The target is a maltose/galactoside acetyltransferase domain-containing protein from the fungus Pseudogymnoascus. The site spans helices, strands and loops, and the binder is an antibody Fv. Nothing here was measured: structures and binding effects alike are computational predictions.

Target sequence: MASALEHLNVRDLTKEELDAATECERQIADLKFIPSIDGHDVCDDPTRLGIASEAFYKKFNPWSKMGGRNIQLQAFRFDKRAKLPMYGGSMLFIPTVITGSATIAGQALKVGSYVELTSDVTVEPQVCCLVFRAN

Starting Fv: VH: QVQLVQSGAEVKKPGASVKVSCKAFGYSTIYSPIHWVRQAPGQGLEWVGWIHMEGGDTNYAQKFQGRVTMTRDTSISTAYMELSRLRSDDTAVYYCARGLGLQNWLIIWGQGTMVTVSS VL: DIQMTQSPSSVSASVGDRVTIACRASESVYQYLNWYQQRPGKAPQLLIYAASRLQSGVPSRFSGSGSGTDFTLTINSLQPEDFATYYCQQYLTDSFTFGGGTKLEIK

Computed backbone of the complex, before any changes:
Amino acid sequence: MASALEHLNVRDLTKEELDAATECERQIADLKFIPSIDGHDVCDDPTRLGIASEAFYKKFNPWSKMGGRNIQLQAFRFDKRAKLPMYGGSMLFIPTVITGSATIAGQALKVGSYVELTSDVTVEPQVCCLVFRAN
Amino acid sequence: QVQLVQSGAEVKKPGASVKVSCKAFGYSTIYSPIHWVRQAPGQGLEWVGWIHMEGGDTNYAQKFQGRVTMTRDTSISTAYMELSRLRSDDTAVYYCARGLGLQNWLIIWGQGTMVTVSS
Amino acid sequence: DIQMTQSPSSVSASVGDRVTIACRASESVYQYLNWYQQRPGKAPQLLIYAASRLQSGVPSRFSGSGSGTDFTLTINSLQPEDFATYYCQQYLTDSFTFGGGTKLEIK
Repeated sequence: MASALEHLNVRDLTKEELDAATECERQIADLKFIPSIDGHDVCDDPTRLGIASEAFYKKFNPWSKMGGRNIQLQAFRFDKRAKLPMYGGSMLFIPTVITGSATIAGQALKVGSYVELTSDVTVEPQVCCLVFRAN
Repeated sequence: QVQLVQSGAEVKKPGASVKVSCKAFGYSTIYSPIHWVRQAPGQGLEWVGWIHMEGGDTNYAQKFQGRVTMTRDTSISTAYMELSRLRSDDTAVYYCARGLGLQNWLIIWGQGTMVTVSS
Repeated sequence: DIQMTQSPSSVSASVGDRVTIACRASESVYQYLNWYQQRPGKAPQLLIYAASRLQSGVPSRFSGSGSGTDFTLTINSLQPEDFATYYCQQYLTDSFTFGGGTKLEIK
């Protein structure tokens, strides 16, 4: 059975993008994360996340990748299996730290790549990520 | 510190146009969308639209399609909102606002620009 | 566009009272709902984001709850500075919409 991830939607980060994403993760690693209703943890310090992610955002240019839409940045932590709903929109999912054999929709996640998502998926732990959501 | 400073009050006649500016100072100003929100005297907040400063993309509320144009000049970190074919019910304070980074919650607000449309 | 309806449009209350303000979306906005406070003559200020999270510097007497279509802002033990107008706003879509506002007046 083919999944949406097999169809897409895994793209490589450039070296510059990866370095910036890694630096963003270093700056946010010790920030407060709280449980969401979807079962993963979400960064609860959006001001510091916004500041820490600017260098990555400038290099990655999510606007061009998502068609110039108004975009929300979030940071998630998956320490157990959880669903990742799209809420009728789309997402760019950028793993920043992987421990063990993390997957998205059954496909292995890799630091240095990102996944384009347009439908709900299940994430298997453990992974830290940045996400850009557009609706 | 991030700050938004708007152009001064305007008095216009019906049928004219107005162009309000919003200059951003401080950190990270070029990469967040600038939103425009208006408020008629004694009334609630009304979202007009946003402009993405880097790319220039815009999104306007349905009510303003065809009458509003948002532009920017990234070299001076300034967004503009132009509203044409003014009517008396366009009399309002016009605010620019933004989040920090890619947050779409309006944390930083300009001081507001009063636009009065009267014959 | 997603329509946001606030009730009541105004509330009279005394210092020390507990007040609740309701906001209803025309379709689910999940948790993508903000609350703003606007004092007379001032620009609005963000109070609550993601339906329930207090913005930095907001006193703990403010709380938000709800998800989907029905949301509530609660103010416990009103203070004199809390007499203002309160707006909900959805940010699920890139076409933001505000509620009509709830004016909180001193009784």

Numbering runs sequentially along each chain rather than following an antibody scheme. Each variant is made from the best design so far, called the parent.

Against the starting design, the light-chain Y30M variant loses heavily on predicted affinity. In CDR-L1, the tyrosine rests against Y87 in a target loop. The methionine variant cannot be placed reliably on the target, so its contacts cannot explain the loss. Tyrosine stays.

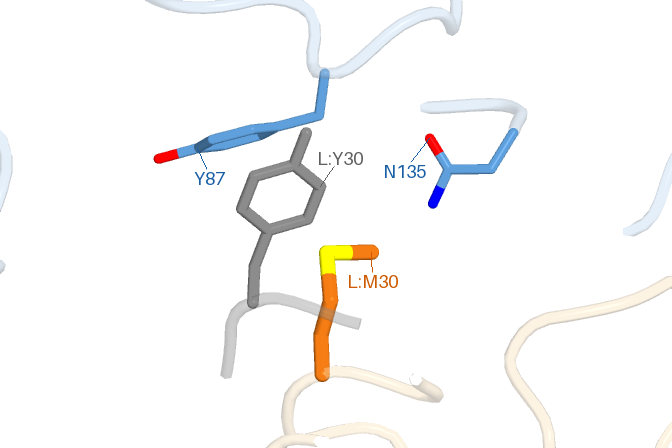
Light-chain Y30M is shown with the old side chain gray, the new one orange, and target Y87 and N135 blue. Each close-up shows one of several predicted models, with close polar atoms joined by dashes; the description keeps to bonds found in a majority of the models.

With light-chain Y32F, predicted binding improves. This CDR-L1 ring lies against target Y87 and R133 both before and after, but losing the hydroxyl removes a hydrogen bond to R133. Possibly that bond does not repay the cost of stripping water from the hydroxyl. This variant becomes the parent.

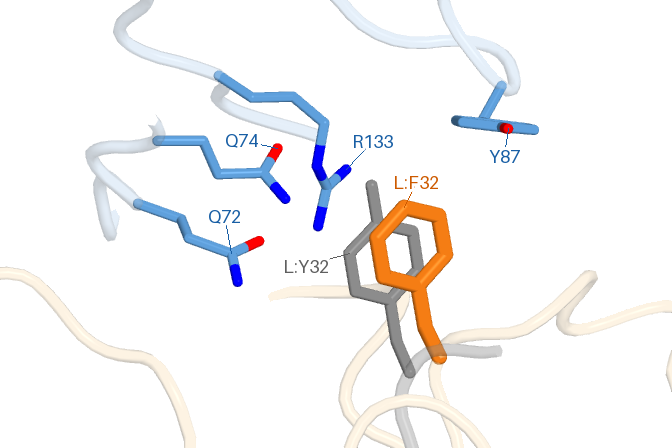
Light-chain Y32F is shown with target Q72, Q74, Y87 and R133.

Relative to the parent, heavy-chain H35S leaves the modelled association essentially unaltered. The CDR-H1 histidine only grazes target N70, and serine makes no lasting contact, so there seems little to lose. The change is not kept.

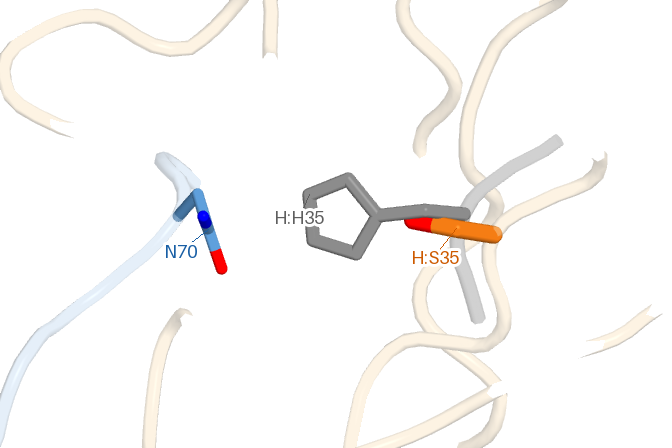
Heavy-chain H35S is shown with target N70.

Heavy-chain Y31F together with light-chain F32Y is predicted to impair binding severely. In CDR-H1, the heavy-chain ring goes from contacting target E54 and Y57 to contacting Y57, K58 and W63, while the light-chain tyrosine regains its hydrogen bond to target R133. Elsewhere, heavy-chain W50 leaves target R69, and heavy-chain L102 loses its backbone hydrogen bond with target L73. Undoing the earlier gain probably contributes, but the share due to Y31F is unknown. Neither change is kept.

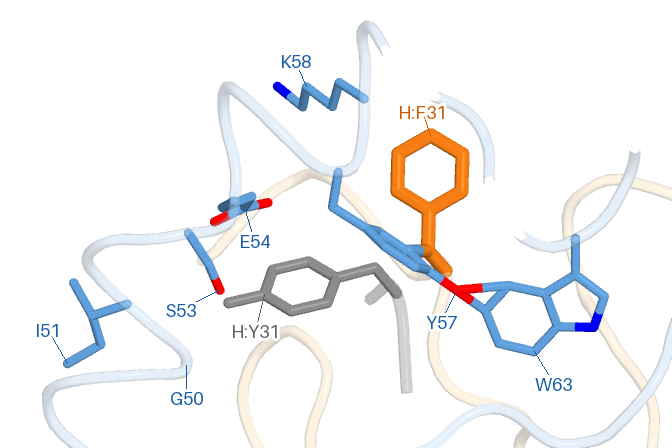
Heavy-chain Y31F is shown with target residues including E54, Y57, K58 and W63.

The heavy-chain G101F variant looks, in the model, like a better binder than the parent. The CDR-H3 glycine hardly reaches target G50, whereas phenylalanine covers G50 and I51. A glycine in a helix leaves room for a ring, and the neighbouring isoleucine offers hydrophobic surface, which plausibly explains the gain. Other contacts shift too: heavy-chain L102 picks up target I71, and heavy-chain L100 loses target T47. This is the new parent.

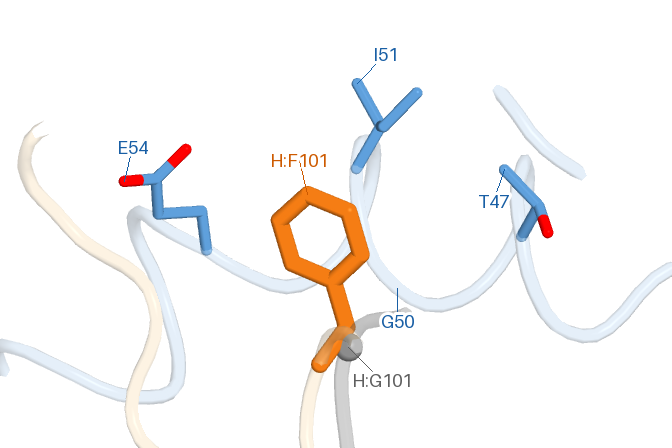
Heavy-chain G101F is shown with target T47, G50, I51 and E54.

For heavy-chain P33N with light-chain R53Y, the computed verdict is unfavorable. In CDR-H1, asparagine replaces proline's packing against target N70 with a hydrogen bond. In CDR-L2, tyrosine keeps arginine's contact with target I34 and adds V42, but removes a positive charge near target D44. Hydrogen bonds from heavy-chain H52 to target W63 and from heavy-chain E54 to target Y57 also disappear. Either change could be responsible, and both are dropped.

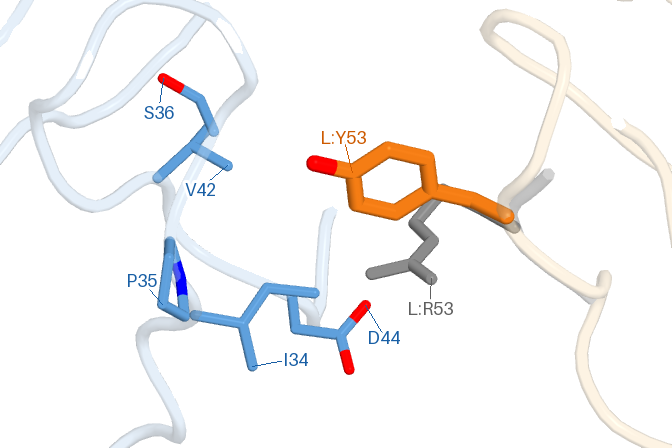
Light-chain R53Y is shown with target residues including I34, V42 and D44.

Against the parent, the heavy-chain I107E variant ties on predicted affinity. Neither side chain at this CDR-H3 position engages the target consistently, which may be why the charge is tolerated. Nearby heavy-chain L102 and Q103 gain hydrogen bonds to the target strand at Q72 and L73, without evident benefit. The parent stands.

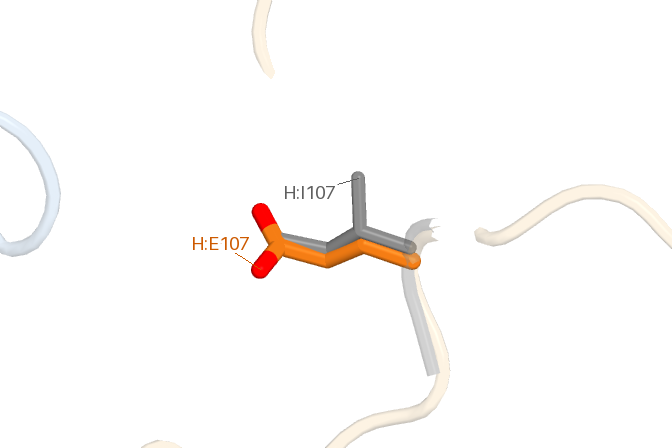
Heavy-chain I107E is shown with no target residue close enough to draw.

With heavy-chain T29D and light-chain D94Q, predicted binding improves. In CDR-H1, threonine's contact with target E54 gives way to an aspartate that just brushes target Y57. In CDR-L3, the old aspartate only skims target R69, N70 and N135, while glutamine settles against R69 and N70 and hydrogen-bonds to the N70 backbone. Light-chain L92 also gains contact with target N135. The longer, neutral amide may suit this target loop, but neither change is tested alone. Both are carried forward.

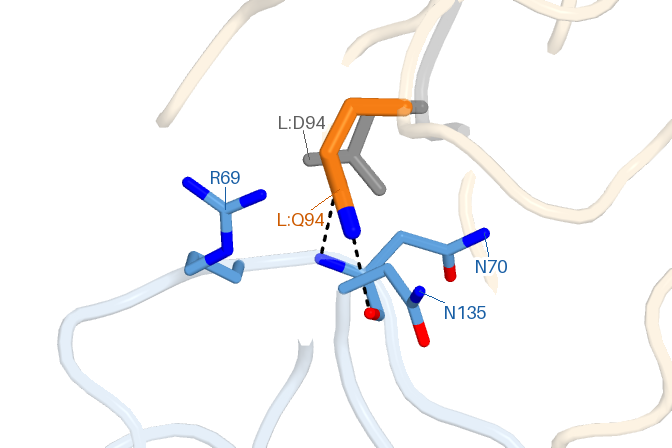
Light-chain D94Q is shown with target R69, N70 and N135.

Relative to this new parent, heavy-chain N104S makes no clear difference to the modelled association. The CDR-H3 asparagine hydrogen-bonds to target N70 and the I71 backbone. Serine bonds to target Q72 instead, which light-chain Y91 now also engages. One polar arrangement seems to substitute for the other, and asparagine stays.

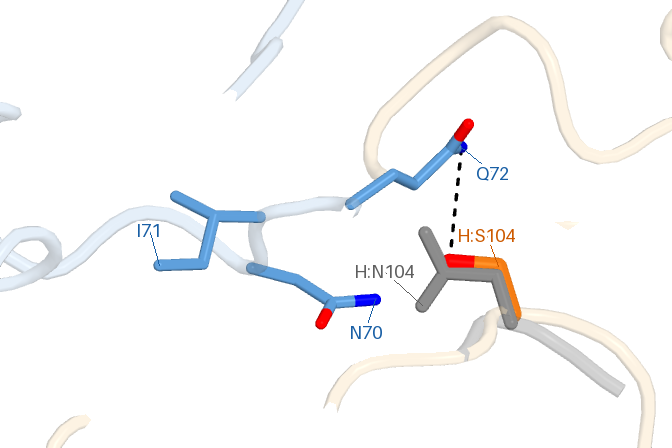
Heavy-chain N104S is shown with target N70, I71 and Q72.

Heavy-chain F101Y is a probable wash for predicted binding. Either ring covers target G50 and I51, suggesting that the ring is what matters and the hydroxyl adds little. Phenylalanine is retained.

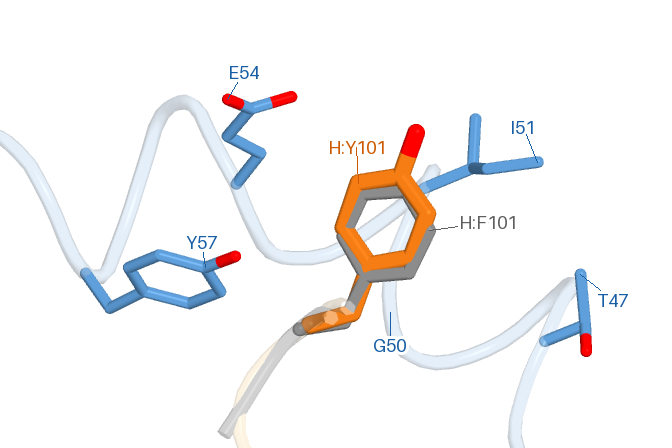
Heavy-chain F101Y is shown with target T47, G50, I51, E54 and Y57.

The heavy-chain P33S variant is predicted to bind neither better nor worse than the parent. Serine hydrogen-bonds to target N70, which proline simply leans against, and heavy-chain W50 gains contact with target W63. The exchange appears even, and proline stays.

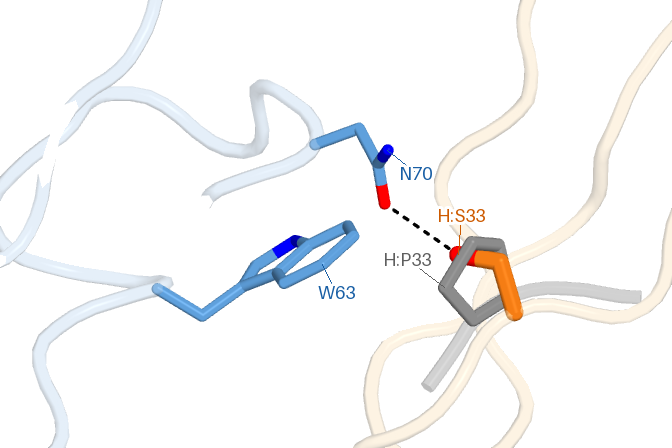
Heavy-chain P33S is shown with target W63 and N70.

For light-chain Y30A, the computed verdict is neutral. Alanine still touches target Y87, and light-chain L92 joins it there. An aromatic ring is evidently dispensable in this parent, so methionine's poor result may reflect its own shape or the earlier background. The change is not adopted.

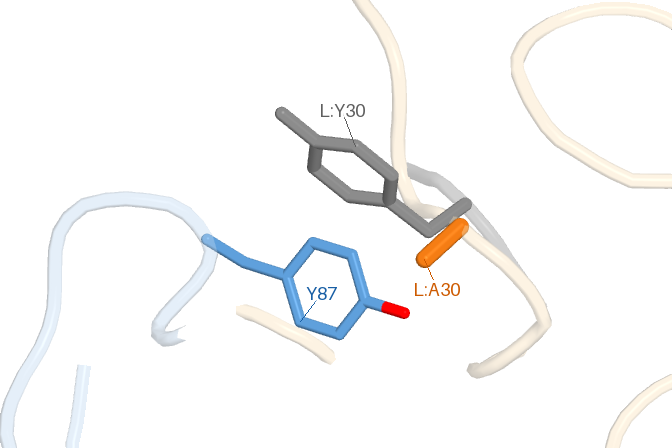
Light-chain Y30A is shown with target Y87.

Against the parent, the light-chain Q31T variant ties on predicted affinity. The CDR-L1 glutamine hydrogen-bonds to target Y87, while the shorter threonine holds no contact. That bond seems to be worth little, perhaps because water can replace it. Glutamine remains.

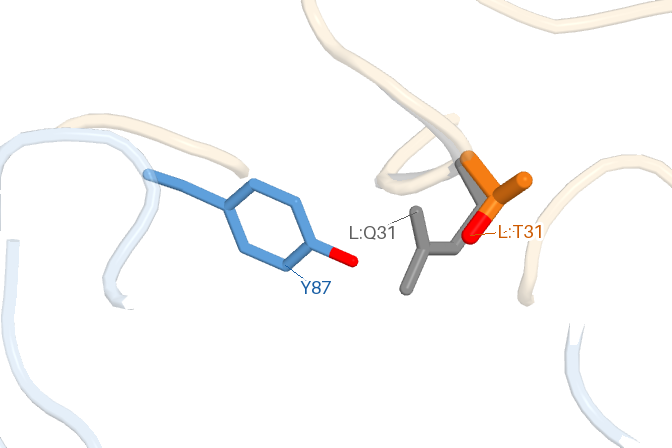
Light-chain Q31T is shown with target Y87.

With heavy-chain D29M and light-chain T93S, modelled binding holds steady. The CDR-H1 aspartate and CDR-L3 threonine make only glancing contact with target Y57 and N135, respectively, and neither replacement stays in touch with the target. Both positions look peripheral, and the parent is unchanged.

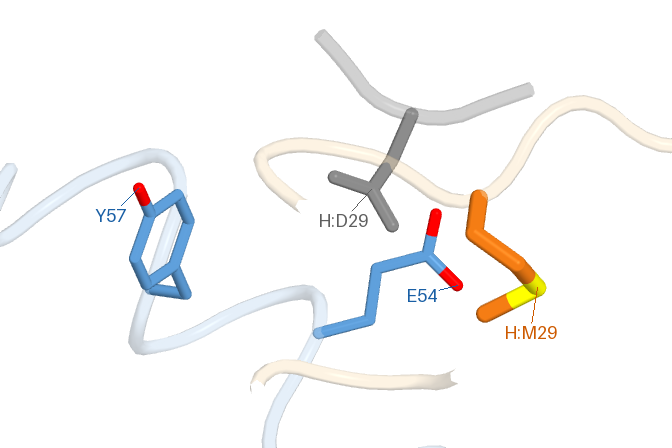
Heavy-chain D29M is shown with target E54 and Y57.

Relative to the parent, heavy-chain G55P leaves the predicted association about the same. The CDR-H2 glycine has no regular partner on the target, and proline merely grazes target W63. The loop apparently accepts a stiffer residue without profiting from it, and glycine stays.

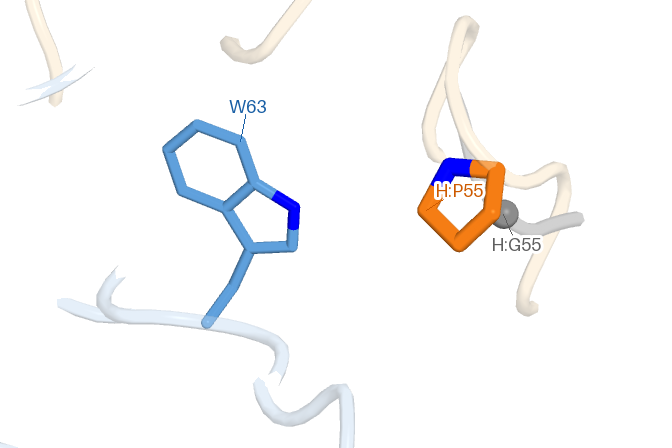
Heavy-chain G55P is shown with target W63.

Heavy-chain H52F comes out as a probable wash in the predictions. The CDR-H2 histidine both lies against target W63 and hydrogen-bonds to it. Phenylalanine keeps only the packing, while heavy-chain D29 gains a hydrogen bond to target Y57. Ring contact may be enough here, but the change is not kept.

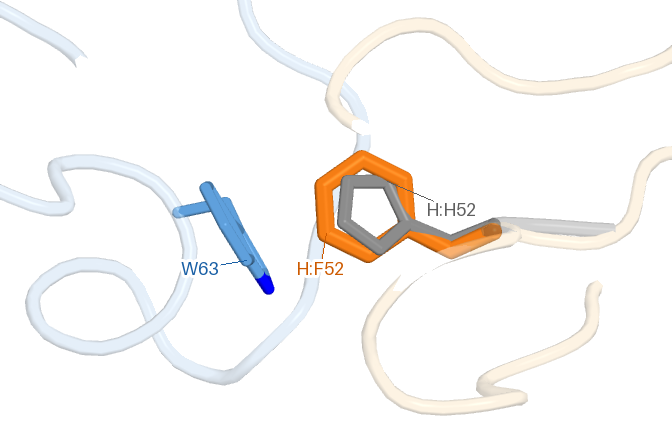
Heavy-chain H52F is shown with target W63.

The best design overall carries heavy-chain T29D and G101F with light-chain Y32F and D94Q. It is predicted to bind far better than the start, and its interface is modelled with confidence.

Final Fv: VH: QVQLVQSGAEVKKPGASVKVSCKAFGYSDIYSPIHWVRQAPGQGLEWVGWIHMEGGDTNYAQKFQGRVTMTRDTSISTAYMELSRLRSDDTAVYYCARGLFLQNWLIIWGQGTMVTVSS VL: DIQMTQSPSSVSASVGDRVTIACRASESVYQFLNWYQQRPGKAPQLLIYAASRLQSGVPSRFSGSGSGTDFTLTINSLQPEDFATYYCQQYLTQSFTFGGGTKLEIK

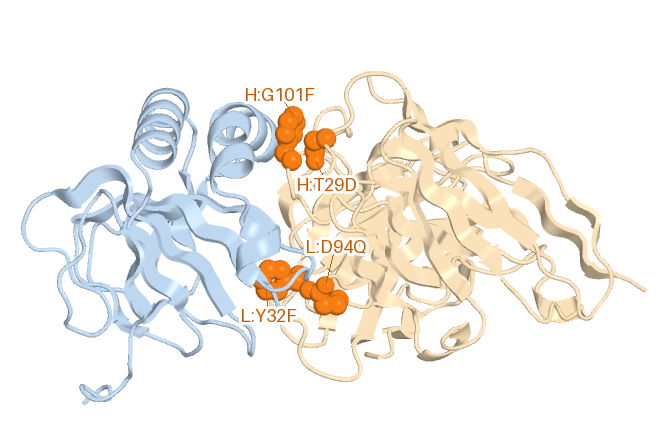
The whole final complex is shown with the target pale blue, the binder pale orange, and side chains that differ from the start as orange spheres.

For this target, the predictions most clearly favor an aromatic ring, phenylalanine or tyrosine, at heavy-chain 101 over target G50 and I51, and phenylalanine rather than tyrosine at light-chain 32 against target Y87 and R133. They also favor light-chain Q94 at target R69 and N70, though only as tested alongside heavy-chain D29. Around these, heavy-chain L102 sits among target Y57, I71, L73 and F132, heavy-chain W105 and light-chain Y49 meet target P46, and heavy-chain W50 meets target R69 and N70. These hydrophobic and aromatic contacts look central, although the residues are never varied.

The predictions tolerate serine at heavy-chain 33 or 104, phenylalanine at heavy-chain 52 and alanine at light-chain 30. They argue against methionine at light-chain 30, against heavy-chain Y31F combined with light-chain F32Y, and against heavy-chain P33N combined with light-chain R53Y, which removes an arginine that forms a salt bridge with target D44 in the final model. Overall they favor well-placed nonpolar surface, while an added hydrogen bond alone is a poor guide to improvement.